Side-chain replacements in a minibinder against a flavodoxin-like protein

The target is a flavodoxin-like domain-containing protein from Chloroflexota.

Target sequence: MMNVLVLYQSRNGHTRAAAQAIAQAVQSQRHFASVRSVAEVRSTDVAQADALFIGTWTQGFILFGVKPAGASLWVPALPSLMNKPVGAYCTYRYNPRGSLNKLSDLLMGQGGRIVAQQAFHRDRLDVGMKPFVQSVLDAASGDRL

Starting binder sequence: NNLVAGMTEADLEELVRHLRREMGMEEEEAEELAREAMEFKRKHPKVMKELGRKYGDQFDEDLDDEEYRRILARFLRELRRAMRRARRQ

Here is the predicted structure of the unmutated complex.
């Protein structure tokens, strides 16, 4: 039984809903899940976690580029991720494009080990959810052996 | 190959689909505008960069549909104006 921390940044609740759905999928695997905003996370929360999920929404347009919202500012402000296994995610309305790669690069710079990525359409949160969650849980279980 | 230098045919198709979905454009109108916009970006990258600086963060995919569409409509109006100016040069 693992302690899983699900972090989100959300403006109108779509990414919060994705975080809650991730937590429900984690709990269905008989693990503990905590959901927190990136603004509320402390180093002790990270230290106690066996795995993390970290996500935000997307900004931009195909003509200018699409990016993970605010991540260049809030990711460096996170506590160290302590080489813990991380599932990076985002929510999108139209096309996330390179947002997950940009988010993952920033999270690795903050000490996260990116083991899975998933973009969720904000109206189709179930698509890809199960394999995404399972990949992160499997990586965290392997770390404990 | 040319993925770093510019936009692809897949990008064109996505932009067309975006314009049709969000603005209700007919396929031929959306395709014409999308091709013109991509050509304008290639020929006038500084002007497109300035538009991106003004509008880029306003395209927030966590917004409700009505607000997003208003922002898109405003951007398209300014883009069309910029394209008309460029054709006179």
């Amino acid at each position: 039984m693992m302690n899983v921390l699900v972090l989100y940044q959300s403006r109108n609740g779509h990414t919060r809903a994705a975080a809650q759905a991730i937590a429900q999928a984690v709990q269905s695997q008989r693990h503990f899940a905590s959901v927190r905003s990136v603004a509320e996370v402390r180093s002790t929360d990270v230290a106690q976690a066996d795995a993390l999920f970290i996500g935000t929404w997307t900004q931009g347009f195909i003509l200018f580029g699409v990016k993970p919202a605010g991540a260049s500012l809030w990711v460096p402000a996170l506590p160290s991720l302590m080489n813990k296994p991380v599932g990076a995610y985002c929510t999108y309305r139209y096309n996330p494009r390179g947002s997950l790669n940009k988010l993952s690069d920033l999270l690795m710079g903050q000490g996260g080990r990116i083991v899975a990525q998933q973009a969720f359409h904000r109206d189709r949160l179930d698509v890809g959810m199960k394999p995404f969650v399972q990949s992160v849980l499997d990586a965290a279980s392997g770390d404990r052996l | 190959n040319n993925l770093v230098a510019g936009m692809t045919e897949a990008d064109l198709e996505e932009l067309v689909r975006h314009l049709r979905r969000e603005m209700g454009m007919e396929e031929e109108e959306a395709e014409e505008l999308a091709r013109e916009a991509m050509e304008f970006k290639r020929k006038h990258p500084k002007v497109m960069k300035e538009l991106g600086r003004k509008y880029g963060d306003q395209f927030d995919e966590d917004l409700d549909d009505e607000e997003y569409r208003r922002i898109l409509a405003r951007f398209l109006r300014e883009l069309r104006r910029a394209m008309r100016r460029a054709r006179r040069q």

Every structure and binding outcome described here comes from computation rather than experiment.

The first step changes Leu72 to Met in the binder's fourth helix. Against the starting design, it likely wins on binding. Both side chains rest against target Phe61, and binder Glu14 gains a contact with target Tyr94. The flexible methionine may fit the aromatic ring better, though the contacts do not establish this. The variant becomes the parent, the best design so far, on which the next replacement is made.

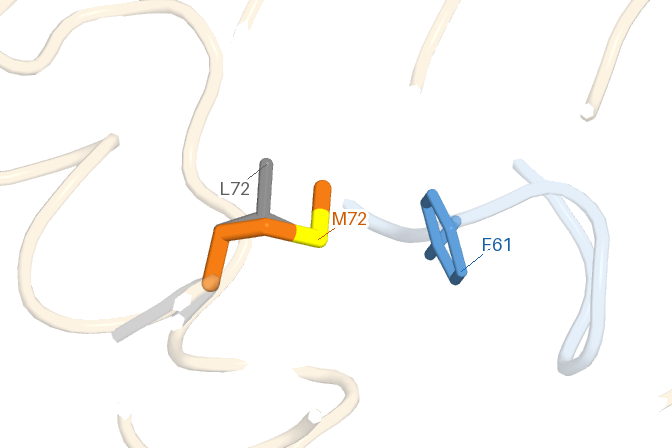
Leu72 to Met beside target Phe61, with the old side chain in gray, the new one in orange and the target in blue. Only one of the repeated predictions is pictured each time, with dashes for its possible hydrogen bonds; only those that persist from model to model count as bonds in the text.

Step 2 changes Asp62 to Ser, in the loop between the binder's third and fourth helices. The variant shows essentially unchanged predicted binding. Aspartate hydrogen bonds to the backbone of target Arg11 and Asn12 and also touches His14 and Trp57, whereas serine stays in contact only with Asn12. New contacts from binder Asp57 and Asp60 to target Gln59 may offset the loss. The parent keeps Asp62.

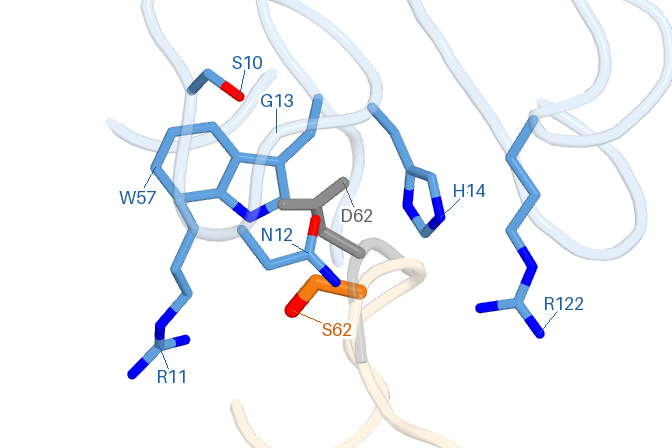
Asp62 to Ser, with target Ser10 through His14, Trp57 and Arg122.

After Asp62 to Glu in step 3, the predicted affinity for the target is higher. The longer side chain keeps the hydrogen bonds to the backbone of target Arg11 and Asn12, extends them to the backbone of Gly13, His14 and Thr15, and reaches the hydroxyls of Ser10 and Thr15. Here a target loop runs into the start of a helix, an arrangement whose exposed amide groups often hold an anion. The extra methylene probably seats the carboxylate among them. Glu62 is carried forward.

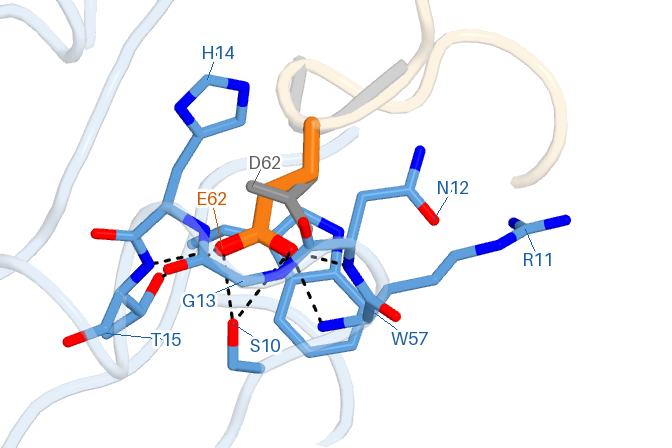
Asp62 to Glu, with target Ser10 through Thr15 and Trp57.

Step 4 combines Leu15 to Ile, His18 to Val and Phe75 to Tyr. Against the parent, the set likely loses on binding. In the binder's first helix, Leu15 touches target Phe61, Ile62 and Leu63, but isoleucine misses Phe61. Val18 still meets target Phe61 and Tyr94 but loses the backbone hydrogen bond to Tyr94. Tyr75 keeps the contacts with target Phe61, Leu63 and Phe64 while bringing a hydroxyl to a nonpolar patch. Any of these could be responsible, and none is kept.

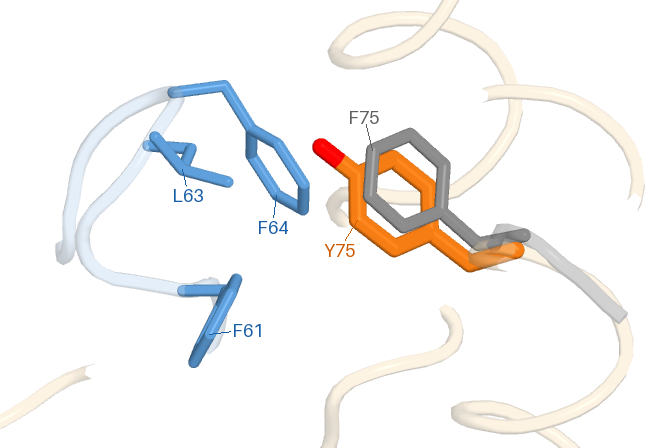
Phe75 to Tyr, with target Phe61, Leu63 and Phe64.

In step 5, the Glu27 to Gln variant shows about the same computed binding as the parent. Neither residue makes a lasting contact with the target from this site in the second helix, so the charge seems to matter little. Glu27 stays.

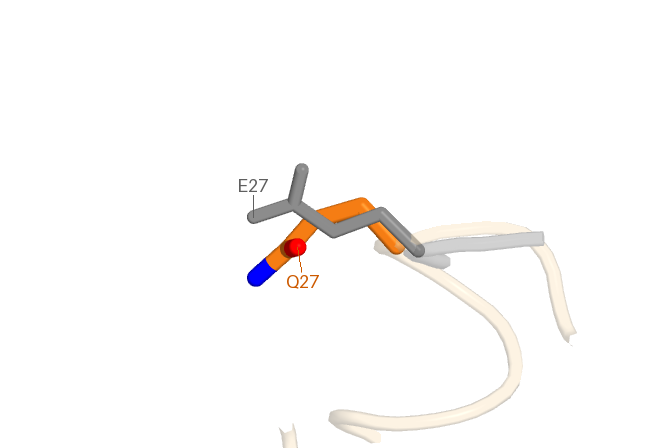
Glu27 to Gln, with no target residue close enough to draw.

After Leu15 to Met, Leu51 to Tyr and Phe59 to Tyr in step 6, the modelled affinity is lower. Met15 and Tyr59 keep the partners of the residues they replace. The clearest change is around target Phe64: Tyr51 only grazes it where leucine lay against it, binder Met48 shifts from it to target Leu63, and binder Tyr55 comes into contact. Disturbed packing around this ring is a plausible cause, but the replacements are not tested separately. The parent stands.

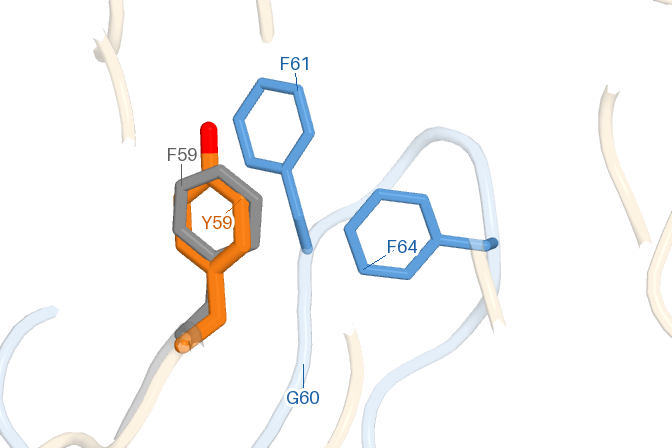
Phe59 to Tyr, with target Gly60, Phe61 and Phe64.

Step 7, Ala5 to Pro, likely ties with the parent on binding. Proline restricts the backbone of the binder's opening loop, but neither residue holds on to the target. An added contact between binder Asp57 and target Gln59 brings no evident benefit, and Ala5 remains.

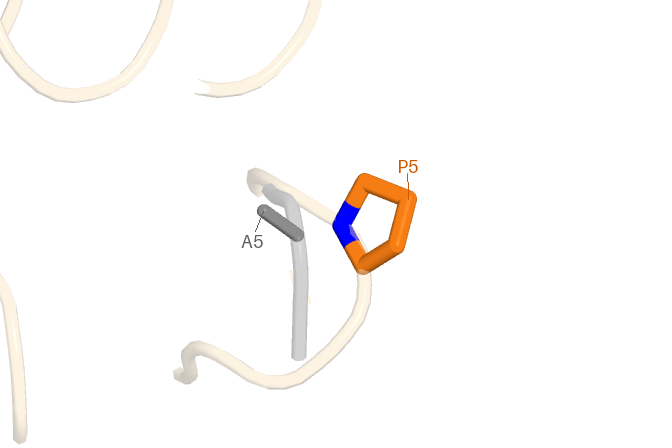
Ala5 to Pro, with no target residue within drawing range.

Step 8 brings together Met38 to Glu, Glu61 to Gln and Glu62 to Gly. The variant shows reduced predicted binding. Binder position 38 has no stable target contact either way, and Gln61 keeps the main-chain pairing with target Thr58 and the bonds to the backbone of Arg93 and Tyr94. Glycine, however, gives up the whole network that Glu62 forms with target Ser10 through Thr15. That is the likeliest cause, although this step does not isolate it. All three are dropped.

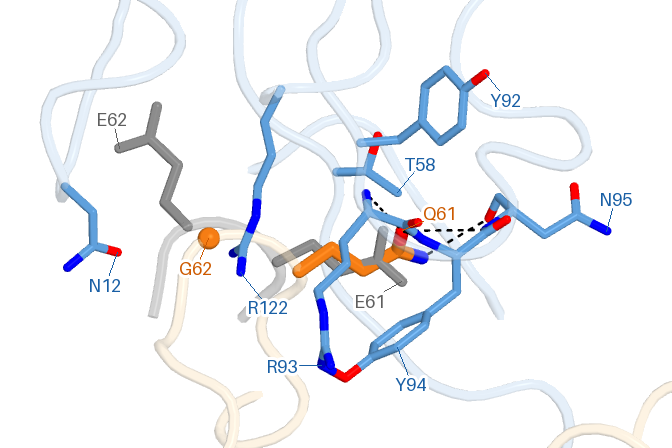
Glu61 to Gln and Glu62 to Gly, with target Asn12, Thr58, Tyr92 through Asn95 and Arg122.

After Lys41 to His in step 9, the expected affinity is lower. Both residues hydrogen bond from the binder's second helix to the backbone of target Leu63, so the contacts do not explain the result. A flexible, charged lysine may simply be a better partner for a backbone carbonyl. Lys41 is retained.

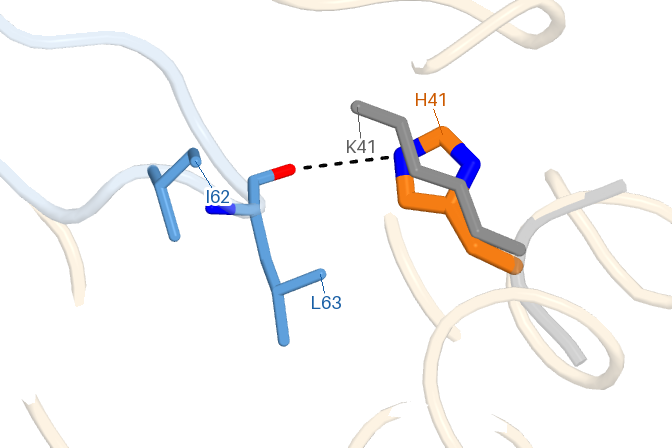
Lys41 to His, with target Ile62 and Leu63.

Step 10 changes Asp11 to Tyr, Asp57 to Thr and Phe59 to His. Against the parent, it likely loses on binding by a wide margin. The salt bridges from binder Asp11 to target Arg97 and from binder Asp57 to target Lys67 disappear, although Tyr11 gains a hydrogen bond to the backbone of target Ile62. His59 keeps the main-chain bond to target Gly60 but sets a more polar ring against Phe61 and Phe64. Binder Met7 and Leu51 also lose their nonpolar contacts. Lost charge pairs and weaker packing may both contribute, and the set is discarded.

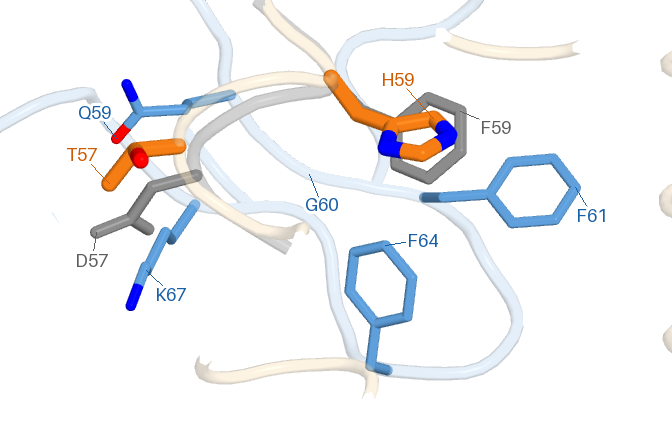
Phe59 to His and Asp57 to Thr, with target Gln59, Gly60, Phe61, Phe64 and Lys67.

In step 11, the Glu61 to His variant shows roughly unchanged binding in the model. Histidine preserves the main-chain hydrogen bonds to target Thr58 and Arg122. Its side chain gives up bonds to target Thr58 and the Tyr94 backbone and finds the Gly60 backbone instead. This suggests that binder position 61 does not need a negative charge. The parent is unchanged.

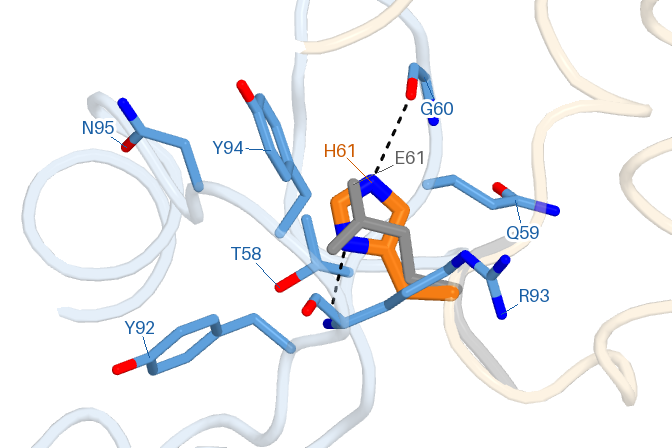
Glu61 to His, with target Thr58 through Gly60 and Tyr92 through Asn95.

After Leu15 to Val in step 12, the predicted affinity is much lower. Leucine spans target Phe61, Ile62 and Leu63, while valine reaches only Ile62, and binder Glu14 and His18 lose their backbone hydrogen bonds to target Tyr94. Valine is probably too short to cover this hydrophobic patch, and branching next to the backbone also suits a helix less well. The similarly branched isoleucine likewise misses target Phe61 in step 4. Leu15 stays.

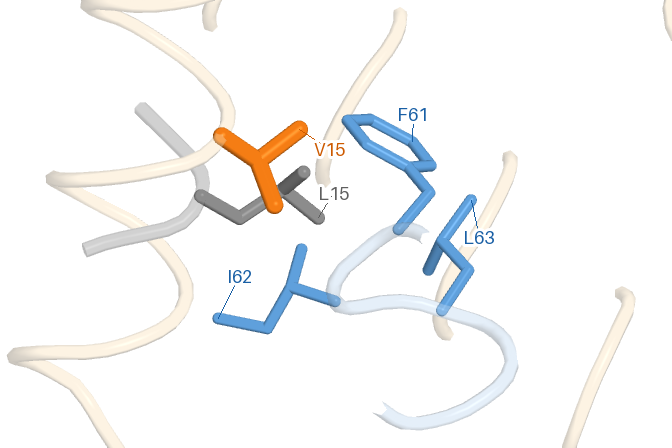
Leu15 to Val, with target Phe61, Ile62 and Leu63.

Step 13 changes Gly52 to Ile in the binder's third helix. Against the parent, it likely loses heavily on binding. Glycine hardly meets target Phe64, and isoleucine lies directly against it. However, binder Met48 loses target Phe64, binder Leu15 loses target Leu63, and binder Glu14 loses target Ile62. Glycine seems to leave room for the target's hydrophobic loop, so that filling the space disrupts the surrounding fit. Gly52 is kept.

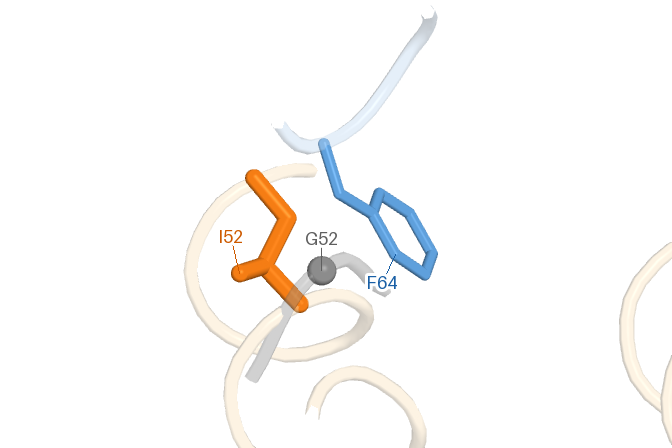
Gly52 to Ile, with target Phe64.

Step 14 combines Val4 to Pro, Glu61 to Ser and Arg88 to Gln. The variant shows improved predicted binding. Positions 4 and 88 lie near the binder's ends, without persistent target contacts before or after. Ser61 keeps the hydrogen bonds to target Thr58 and Arg122, and its hydroxyl bonds to the backbone of Thr58 and Thr91, where glutamate reached that of Arg93 and Tyr94. A small hydrogen-bond donor may suit the space beside these target strands, but the gain can only be assigned to the set. All three enter the parent.

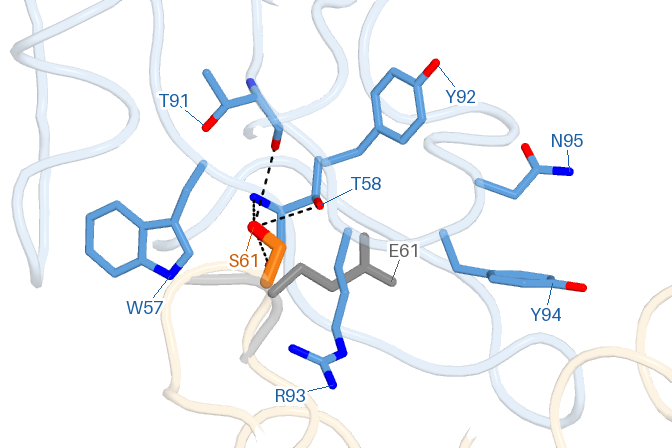
Glu61 to Ser, with target Trp57, Thr58 and Thr91 through Asn95.

After Asp60 to Asn, Ser61 to Thr and Asp64 to Glu in step 15, the computed affinity is lower. Asn60 still hydrogen bonds to target Trp57 but, being neutral, forfeits the salt bridge to Arg11. Thr61 loses the bond to the backbone of target Thr91, and neighboring Glu62 loses its main-chain bond to target Asn12. Binder residue 64 only brushes target Arg93 in either form. The missing charge or crowding by threonine's methyl group could account for the drop. None is adopted.

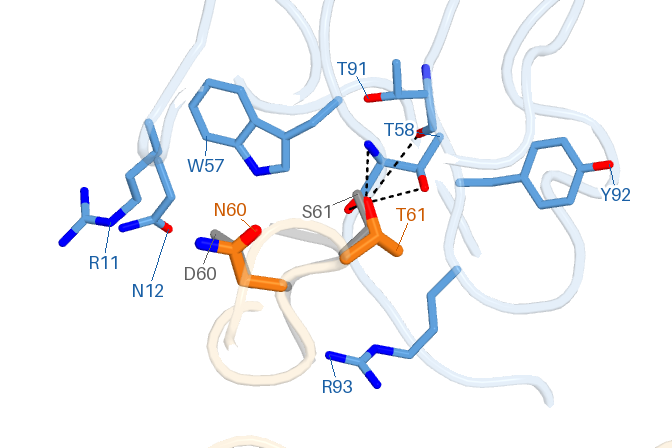
Ser61 to Thr and Asp60 to Asn, with target Arg11, Asn12, Trp57, Thr58 and Thr91 through Arg93.

Step 16, Glu13 to Gln, likely ties with the parent on binding. Although nearby residues of the first helix engage the target, this one forms no consistent contact as either acid or amide. Glu13 remains.

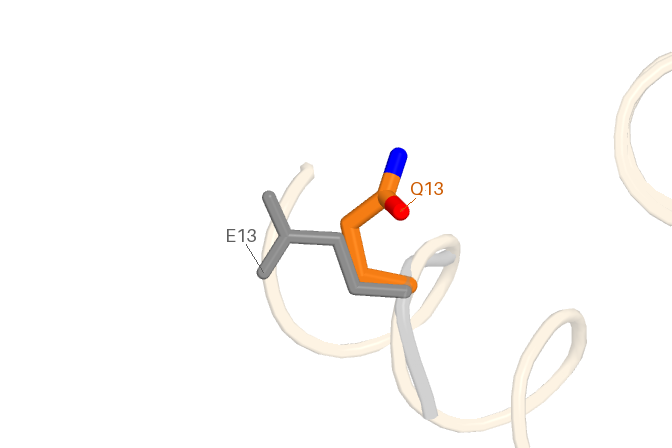
Glu13 to Gln, with no target residue near enough to show.

The best design overall comes from step 14 and carries Val4 to Pro, Glu61 to Ser, Asp62 to Glu, Leu72 to Met and Arg88 to Gln. It is predicted to bind far better than the starting design, and its interface is modelled with confidence.

Final binder sequence: NNLPAGMTEADLEELVRHLRREMGMEEEEAEELAREAMEFKRKHPKVMKELGRKYGDQFDSELDDEEYRRIMARFLRELRRAMRRARQQ

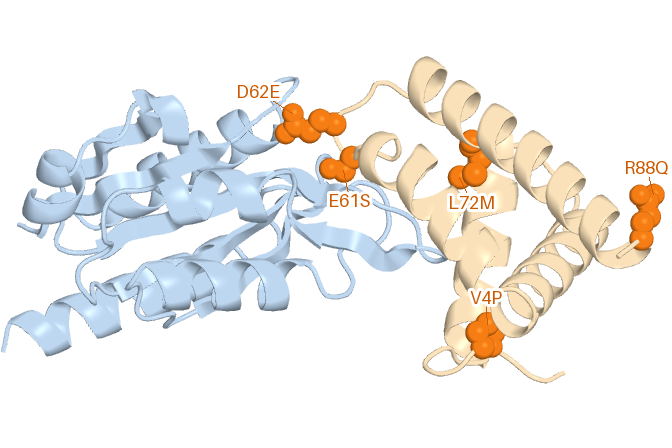
The final complex, with the target in pale blue, the binder in pale orange and side chains that differ from the start as orange spheres.

The predictions favor a binder that surrounds the target's hydrophobic loop, Phe61 through Phe64, with well-fitted nonpolar side chains. On the binder, that means leucine at 15, methionine at 72 and the space left by glycine at 52, supported by Met48, Leu51, Phe59 and Phe75. Lysine is preferred to histidine at binder position 41, which bonds to that loop's backbone.

They also favor a binder loop that pairs its main chain with target Thr58 and Gly60 and extends a glutamate from position 62 into target Ser10 through Thr15. Binder position 61 accepts different polar residues, with serine in the best design. Binder Asp11, Asp57 and Asp60 pair with target Arg97, Lys67 and Arg11, respectively, and appear worth keeping, though the evidence for them and for the serine comes from combined replacements.

The clearest things to avoid in the binder are a short, branched residue at 15 and bulk at 52. Combinations that remove the interface acids or put more polar rings against the hydrophobic loop also fare worse, while single replacements away from the target, at 5, 13 and 27, leave predicted binding about the same.